Side-chain edits in a minibinder against a bdelloid gluconokinase

The site on this gluconokinase, from the rotifer group Bdelloidea, poses a problem of mixed chemistry. Leucine, proline and phenylalanine side chains lie among histidines, charged residues and the backbone of a loop. A binder has to cover the nonpolar surface while leaving the neighboring polar groups either paired or open to water.

Target sequence: MPIVIIGGVTATGKTTTAKKLGDIYNWDYIEADEYHPQANIDKMHAGIALTDEDRLPWLRKLHEQLEKYSSLNQSCIITCSALKKTYRQILLTGTSDPDIKGKLPTEDFYLIMLTLSREELHKRLLQRQTEHFMNPALLESQLDTLELPKNDEDEPHMYIINCDGLTLDDIVHKIQNIVKQ

Starting design, a minibinder of 69 residues: MSEEEEEREERLEELRQRVKALFLAYVALRDLARKIKGSDPEMARRLERRAEGVNALNNETMREFEAAR

Predicted structure:
């Protein structure tokens, strides 16, 4: 009953990857951005970076979704940037209290951080300009915020996939090997 | 197509090229600031302020594009 989080900054392919995996395994798909309060949406549209305080109620709502799936022994896949260790801790436990180590809601939990080079991220944002303008300042803010997971006792079952030079099928295959489905 | 539709499409393309140019300028300023931050932190801060100005102009240009669309 895996619970899978696909993380990464904008333009890394989180949504495409998560939808492909969800189709393969028939997992429920959760888009974390749909859980933002309107105030956060307004800030992002104005090109203003979110603070940790802005993210807290959003992350708690996502934690509630993960606990729901865990309590029902149901699988899901969620896209969530999950940029900082404290954000990931709130997703897992509902709190950023450093005395509460990252206890998985289930042993079958996986967080997979997708990475790309800054050059490739810029190319993807420029390509999107014909449909939706993405503010490069938001990308730079996300890169400044990003703390890569280490898959240690504090952050178990957290992995990094460098997507440079990989196809979608390559990325999906790597994730399948991680979750062993 | 009407003359008005042609003028709107020309303006949209002009604004699109401006957004692209401002995007690239922002990236270049931030890259340079990052490169020299260790050796010349005062100049790095000046470059970051310039990048902030470019970002503000880019946001204005994006809003202008959406209004003309």

Two binder helices form the starting interface. Helix 1 lies against the helical target residues H122, L125, L126, P136, A137 and E140, with R118 and D144 near its far end. Helix 2 mainly meets the target loop that carries F133 and N135. Each variant is made from the best design so far, the incumbent, and is compared with it. All structures and effects described here come from comparing computer models of the complex, and none is measured.

(1) V27L lengthens a side chain on binder helix 1, where valine rests against target H122. Predicted affinity decreases, and the starting design remains the incumbent. Leucine still touches H122 but finds no additional partner, while binder F23, one helical turn away, loses its own contact with that histidine. The larger side chain may be competing with the phenylalanine for the same space.

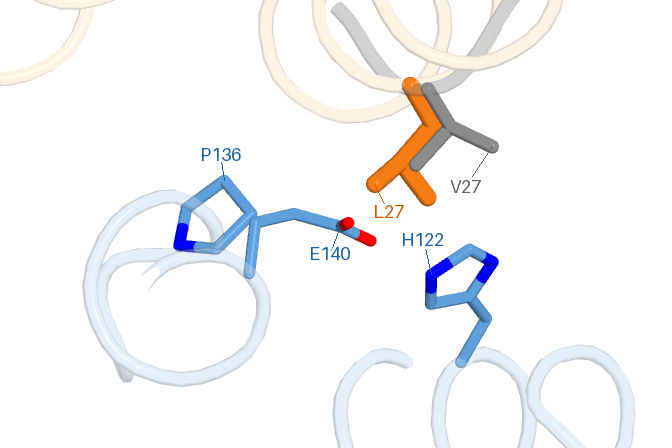
V27L is shown with target H122, P136 and E140; in the close-ups the old side chain is gray, the new one orange and the target's residues blue. Here and below, any dashes link polar atoms that lie close in one sampled model; some don't hold up in repeat predictions, and the text doesn't count them.

(2) F65A removes an aromatic ring from binder helix 2, where it packs against target F133. Predicted affinity is essentially unchanged, and the edit is not kept. Alanine still reaches F133, binder R16 now touches it too, and binder M62 gains contact with target N135. The ring appears dispensable in this design, perhaps because other side chains can cover F133.

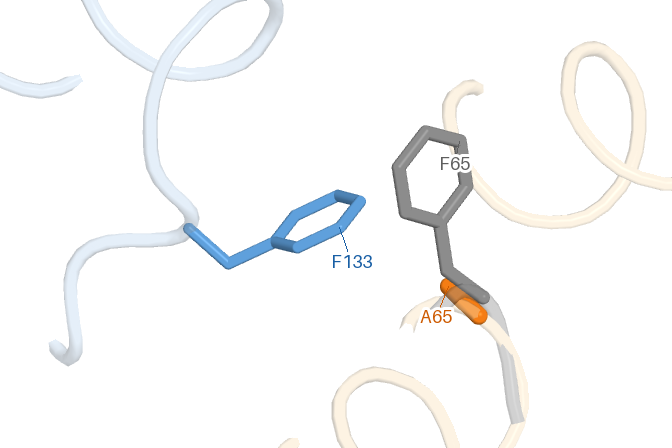
F65A is shown with target F133.

(3) F23D/Y26S/V27M alters the middle of binder helix 1. F23 contacts target H122, L125, L126 and P136; Y26 contacts target P136, A137 and E140; and V27 contacts target H122. The variant is a far poorer predicted binder and is discarded. The model cannot place it reliably on the target, so there are no new contacts to interpret. Putting a carboxylate against leucines and trading a large ring for serine could both be costly, but the combination does not separate their effects from that of the methionine.

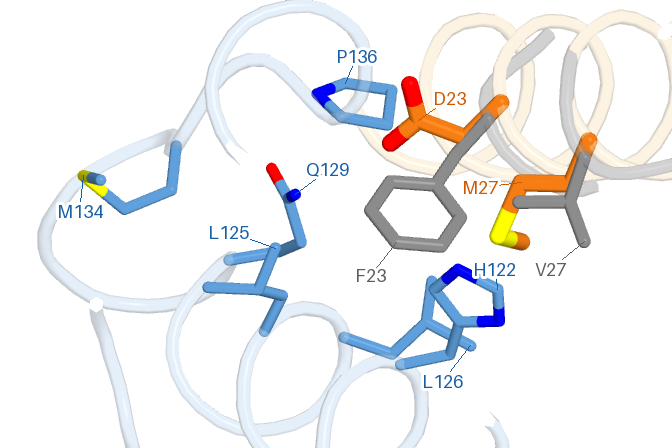
F23D and V27M are shown with target H122, L125, L126 and P136, with the variant overlaid on the earlier design's pose.

(4) F23V/D31S/E66D shrinks the binder side chain that lies against target H122, L125, L126 and P136. It also changes two peripheral acids, binder D31 and E66, which only graze target R118 and F133, respectively. Predicted affinity stays about level, and the incumbent stands. V23 keeps L125, L126 and P136 and exchanges H122 for target Q129, while S31 has no lasting partner and D66 just brushes target H45. Elsewhere, binder R16 reaches F133, L24 packs against L126, and N59 hydrogen-bonds to the backbone of target A46. These additions may offset the lost ring, which is not essential in this combination.

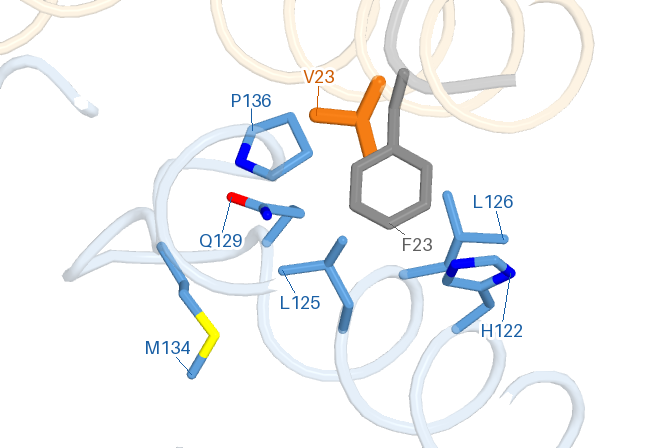
F23V is shown with target H122, L125, L126, Q129 and P136.

(5) F23L/R34Y/N58Y changes both binder helices. F23 covers the target patch around L125 and L126, R34 forms a salt bridge with target E140 while lying against the similarly charged target R118, and N58 scarcely reaches target P136. Predicted affinity is lower, so none of the edits is retained. L23 contacts target L125, L126, Q129 and P136 but not H122. Y34 keeps the contact with R118 and gives up the salt bridge, although binder R30 now pairs with E140, coming close to R118 as it does so. Y58 packs against P136 and hydrogen-bonds to the backbone of target M134. With gains and losses mixed in this way, no single edit can be blamed.

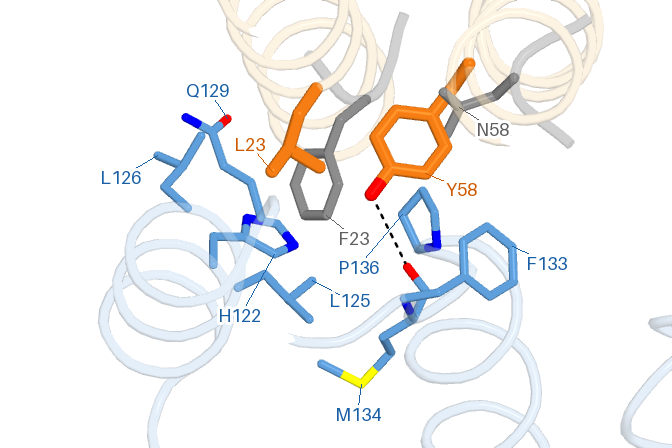
F23L and N58Y are shown with target H122, L125, L126, Q129, M134 and P136.

(6) F23L alone replaces the binder ring that spans target H122, L125, L126 and P136 with a branched aliphatic group. Predicted affinity decreases sharply, and the edit is dropped. No dependable binding pose emerges. Leucine may fit this patch poorly, but reduced size is not a sufficient explanation, since the smaller valine is tolerated in variant 4. The milder loss in variant 5 suggests that accompanying edits can partly compensate.

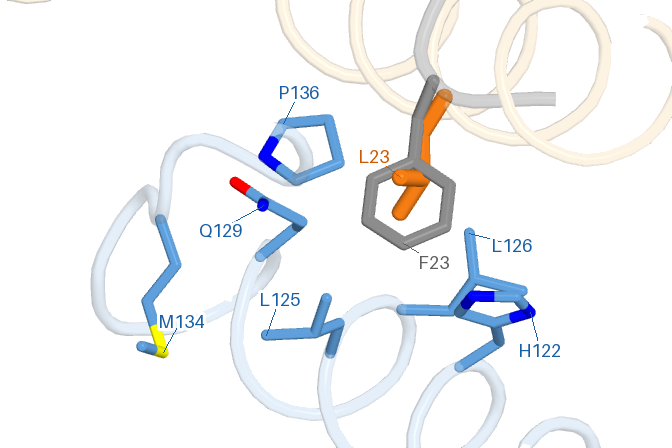
F23L is shown with target H122, L125, L126 and P136.

(7) L24F enlarges a residue on binder helix 1 that makes only glancing contact with target L126. The edit is computed to be unfavorable and is not adopted. Phenylalanine does pack against L126, so the contacts do not explain the decrease. A closer nonpolar contact is evidently no guarantee of higher predicted affinity.

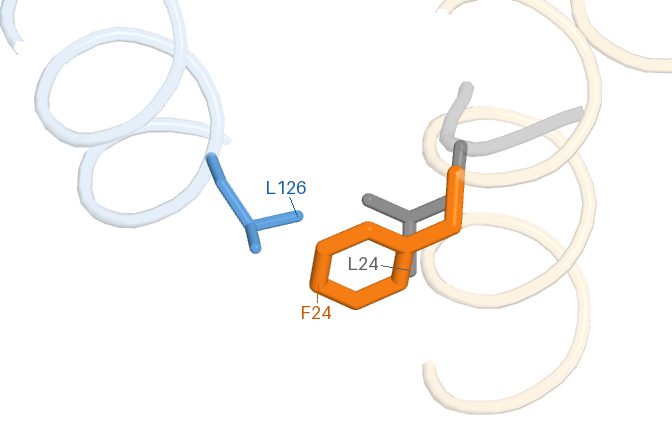
L24F is shown with target L126.

(8) K20N/R34L/E66F removes three charges from the binder. K20 and E66 are only marginally in touch with target L126 and F133, respectively, whereas R34 lies against target R118 and forms a salt bridge with target E140. Predicted affinity is much lower, leaving the starting design as the incumbent. The position of this variant on the target is uncertain. Loss of the R34 salt bridge is a plausible contributor, as it is in variant 5, but neither variant changes that residue alone.

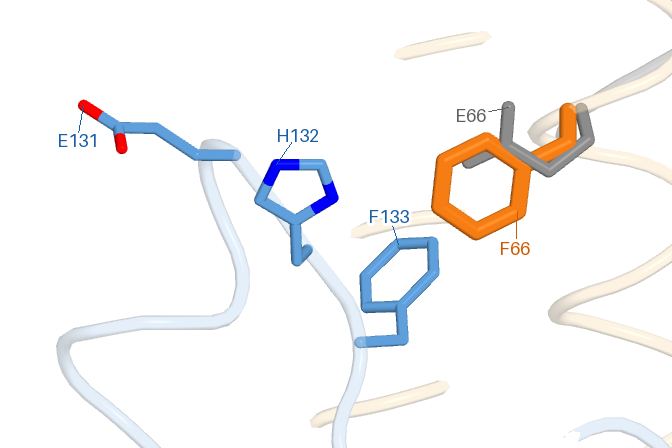
E66F is shown with target E131, H132 and F133, with the variant overlaid on the earlier design's pose.

(9) F65Y adds a hydroxyl group to the binder ring that rests on target F133. The edit is computed to be neutral and is not carried forward. Tyrosine keeps the same contact and forms no new hydrogen bond to the target. Together with F65A, this suggests that position 65 is permissive about both size and modest polarity.

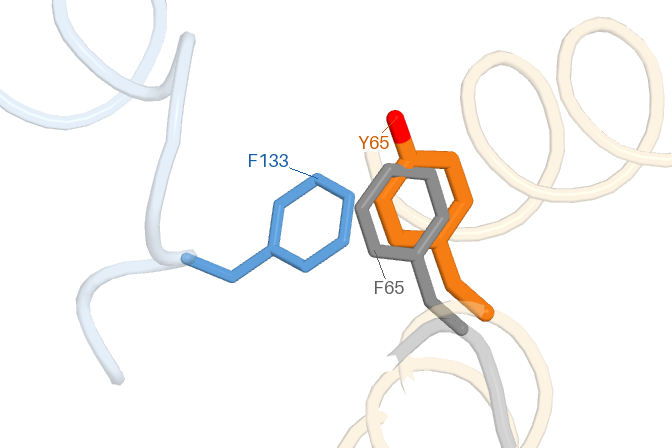
F65Y is shown with target F133.

(10) V19I/R49E/N58F combines one edit on binder helix 1 with two on helix 2. V19 packs against target F133, R49 has no persistent target contact, and N58 lies at the fringe of target P136. Predicted affinity increases, and this variant becomes the incumbent with all three edits. I19 keeps F133, E49 remains out of contact, and F58 spreads across target M134, N135 and P136. Binder L24 also settles against target L126. The phenylalanine is the most evident source of the gain, since a flat ring can cover proline and adjoining loop surface that asparagine hardly reaches. That remains an inference, because the edits are made together and an aromatic residue at 58 also occurs in the unfavorable variant 5.

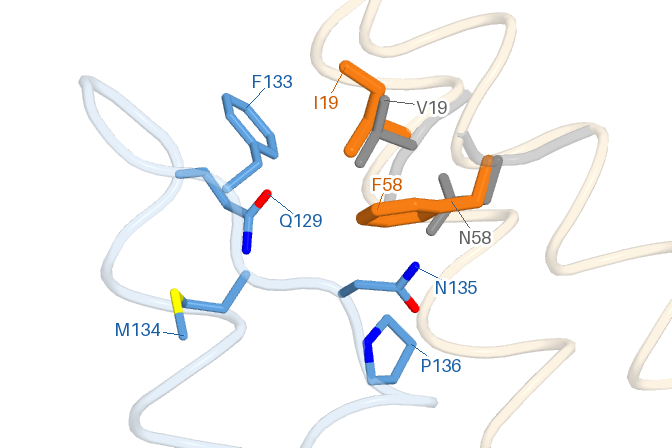
N58F and V19I are shown with target F133, M134, N135 and P136.

(11) F23M puts a flexible, unbranched side chain in place of the binder ring that contacts target H122, L125, L126 and P136. The result is a better predicted binder, which becomes the incumbent. Methionine keeps L125, L126 and P136, releases H122 and reaches target F133. Binder K20 shifts from L126 to F133, N55 gains target A137, and F65 gains target E131, while F58 loses target M134. Methionine probably adapts to this uneven nonpolar patch more easily than a rigid ring, allowing its neighbors to adjust.

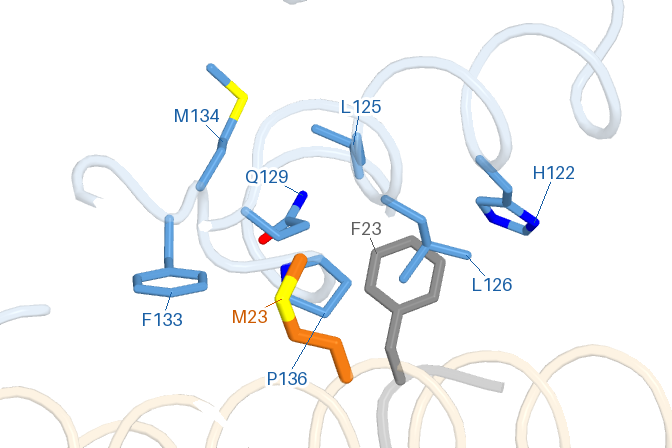
F23M is shown with target H122, L125, L126, F133 and P136.

(12) M23A cuts that binder side chain back to a methyl group from its position against target L125, L126, F133 and P136. Predicted affinity is lower, and methionine is retained. Alanine touches only P136. Other interactions also disappear: the hydrogen bond from binder R16 to the backbone of target T130, the packing of binder Y26 against target E140, and the salt bridge from binder R30 to target D144. Alanine seems too short to cover the leucines, and the distant losses suggest that position 23 helps seat the whole helix.

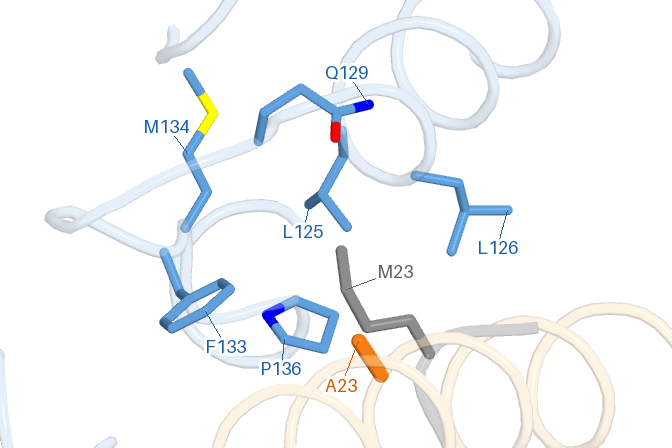
M23A is shown with target L125, L126, F133 and P136.

(13) Y26L replaces the tyrosine on binder helix 1 that lies across target P136, A137 and E140. The edit is computed to be strongly unfavorable and is rejected. The model no longer settles on a trustworthy arrangement of the complex. Tyrosine offers a broad face to proline and alanine and a polar tip compatible with a nearby glutamate, and leucine probably cannot stand in for that shape and chemistry. This agrees with the large loss in variant 3, which includes Y26S.

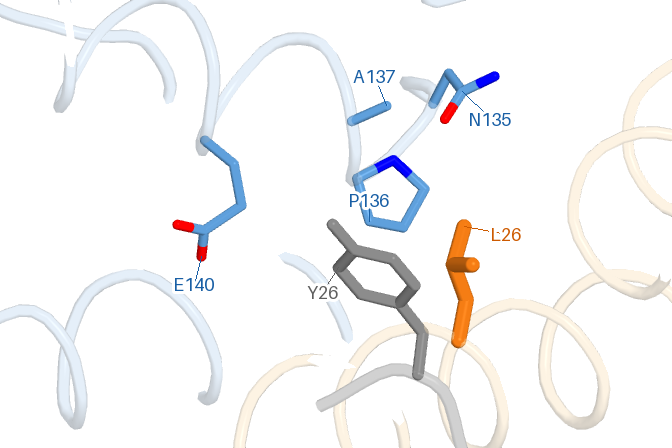
Y26L is shown with target N135, P136, A137 and E140.

(14) M62K introduces a positive charge on binder helix 2, where methionine packs against target F133. Predicted affinity shows no clear change, and the incumbent keeps methionine. Lysine hydrogen-bonds to the backbone of F133 in place of the packing contact. Binder N55 and N59 gain hydrogen bonds to the backbone of target A46, while binder Y26 loses target E140 and N55 loses target A137. The polar gains and packing losses appear roughly to cancel.

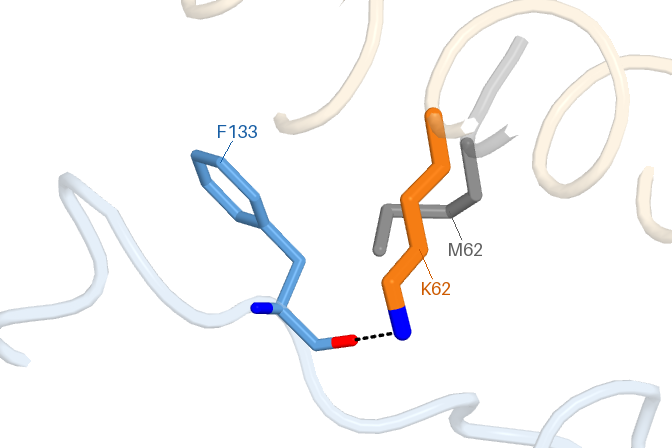
M62K is shown with target F133.

(15) R69E reverses the charge of the binder's last residue, which in the incumbent forms both a salt bridge with target E131 and a hydrogen bond to its backbone. Predicted affinity decreases, so arginine stays. E69 has no stable contact with the target. Binder F65 also loses target E131 and F133, and binder R16 loses its hydrogen bond to the backbone of target T130. Replacing attraction to E131 with repulsion probably loosens this end of the interface.

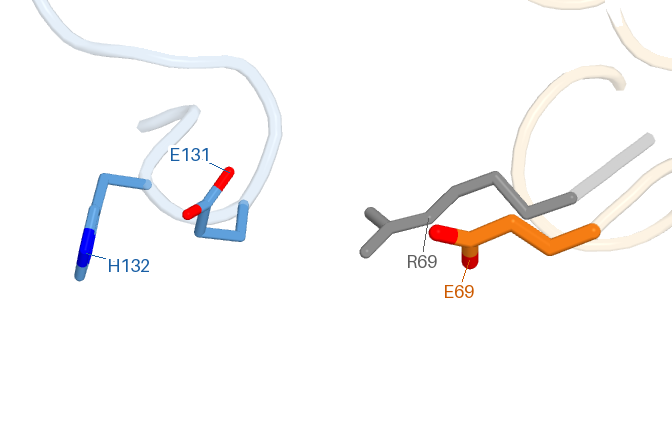
R69E is shown with target E131 and H132.

(16) V27L repeats the edit of variant 1, now on an incumbent carrying V19I/F23M/R49E/N58F. Binder V27 still contacts only target H122. Predicted affinity is higher, and the variant takes over as the incumbent. Leucine now spans target H122, L126, P136 and E140, although binder N55 loses target A137. A likely explanation is that M23, which does not lie against H122, leaves room that F23 occupies in the starting design. The other intervening edits may also contribute, but the reversal shows that the computed value of an edit depends on the rest of the design.

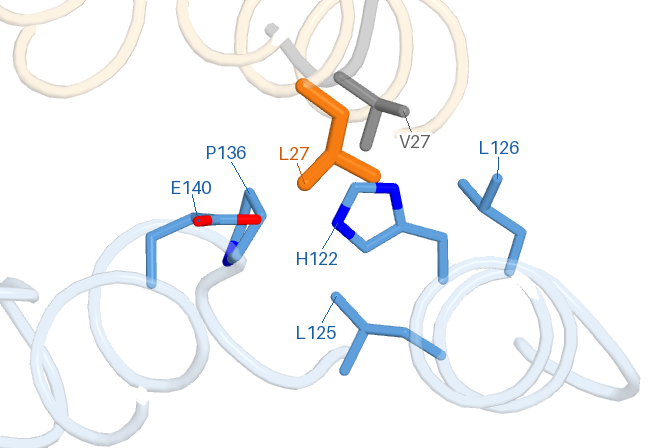
V27L is shown with target H122, L125, L126, P136 and E140.

(17) R16N shortens and neutralizes a residue on binder helix 1. The arginine packs against target T130 and F133, hydrogen-bonds to the T130 backbone and forms a salt bridge with target E131. The variant is a poorer predicted binder, and the incumbent is unchanged. Asparagine retains only the packing against T130. Binder F65 moves from F133 to T130, and binder R69 loses its own salt bridge with E131. Arginine's length and charge probably both help hold this loop, although the edit does not distinguish between them.

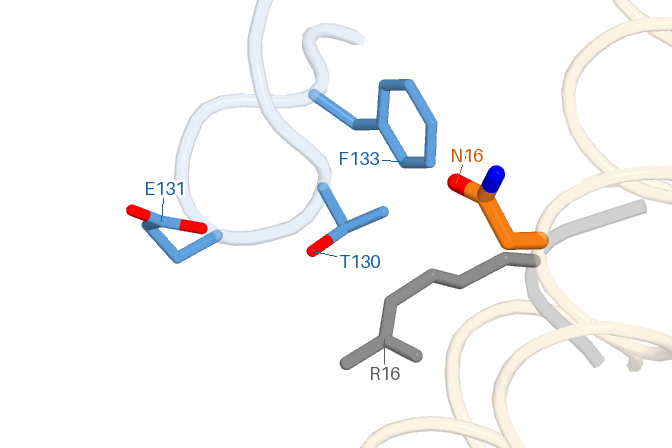
R16N is shown with target T130, E131 and F133.

The best design overall is variant 16, which carries V19I/F23M/V27L/R49E/N58F. Its predicted affinity is far higher than that of the starting design, and its interface is modelled with confidence.

Final design: MSEEEEEREERLEELRQRIKALMLAYLALRDLARKIKGSDPEMARRLEERAEGVNALFNETMREFEAAR

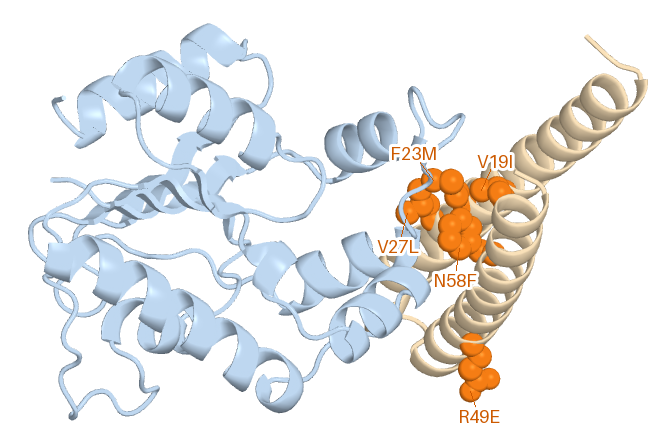
The whole final complex is shown with the target in pale blue, the binder in pale orange and the side chains that differ from the start as orange spheres.

The predictions favor a binder that covers target L125, L126 and P136 with well-fitted nonpolar side chains. Binder position 23 does best with flexible methionine, and leucine at 27 is favorable in the design that has it, extending the coverage to target H122. Tyrosine at 26 is favored across target P136, A137 and E140. Phenylalanine at 58, over target N135 and P136, and isoleucine at 19, against target F133, belong to a favorable combination, though their separate contributions are unknown.

Around this center, the predictions favor long, positively charged side chains facing the target's acids. Binder R16 and R69 pair with target E131, and single edits support both. Binder R30 and R34 pair with target D144 and E140, while binder N55 and N59 hydrogen-bond to target N135 and the A46 backbone, but none of these is tested alone. Binder positions 62 and 65, beside target F133, tolerate the changes tried. The choices to avoid, according to the models, are alanine, leucine or probably aspartate at 23, leucine at 26, phenylalanine at 24, leucine at 27 while 23 is still phenylalanine, a short neutral residue at 16, and a negative charge at 69 opposite target E131.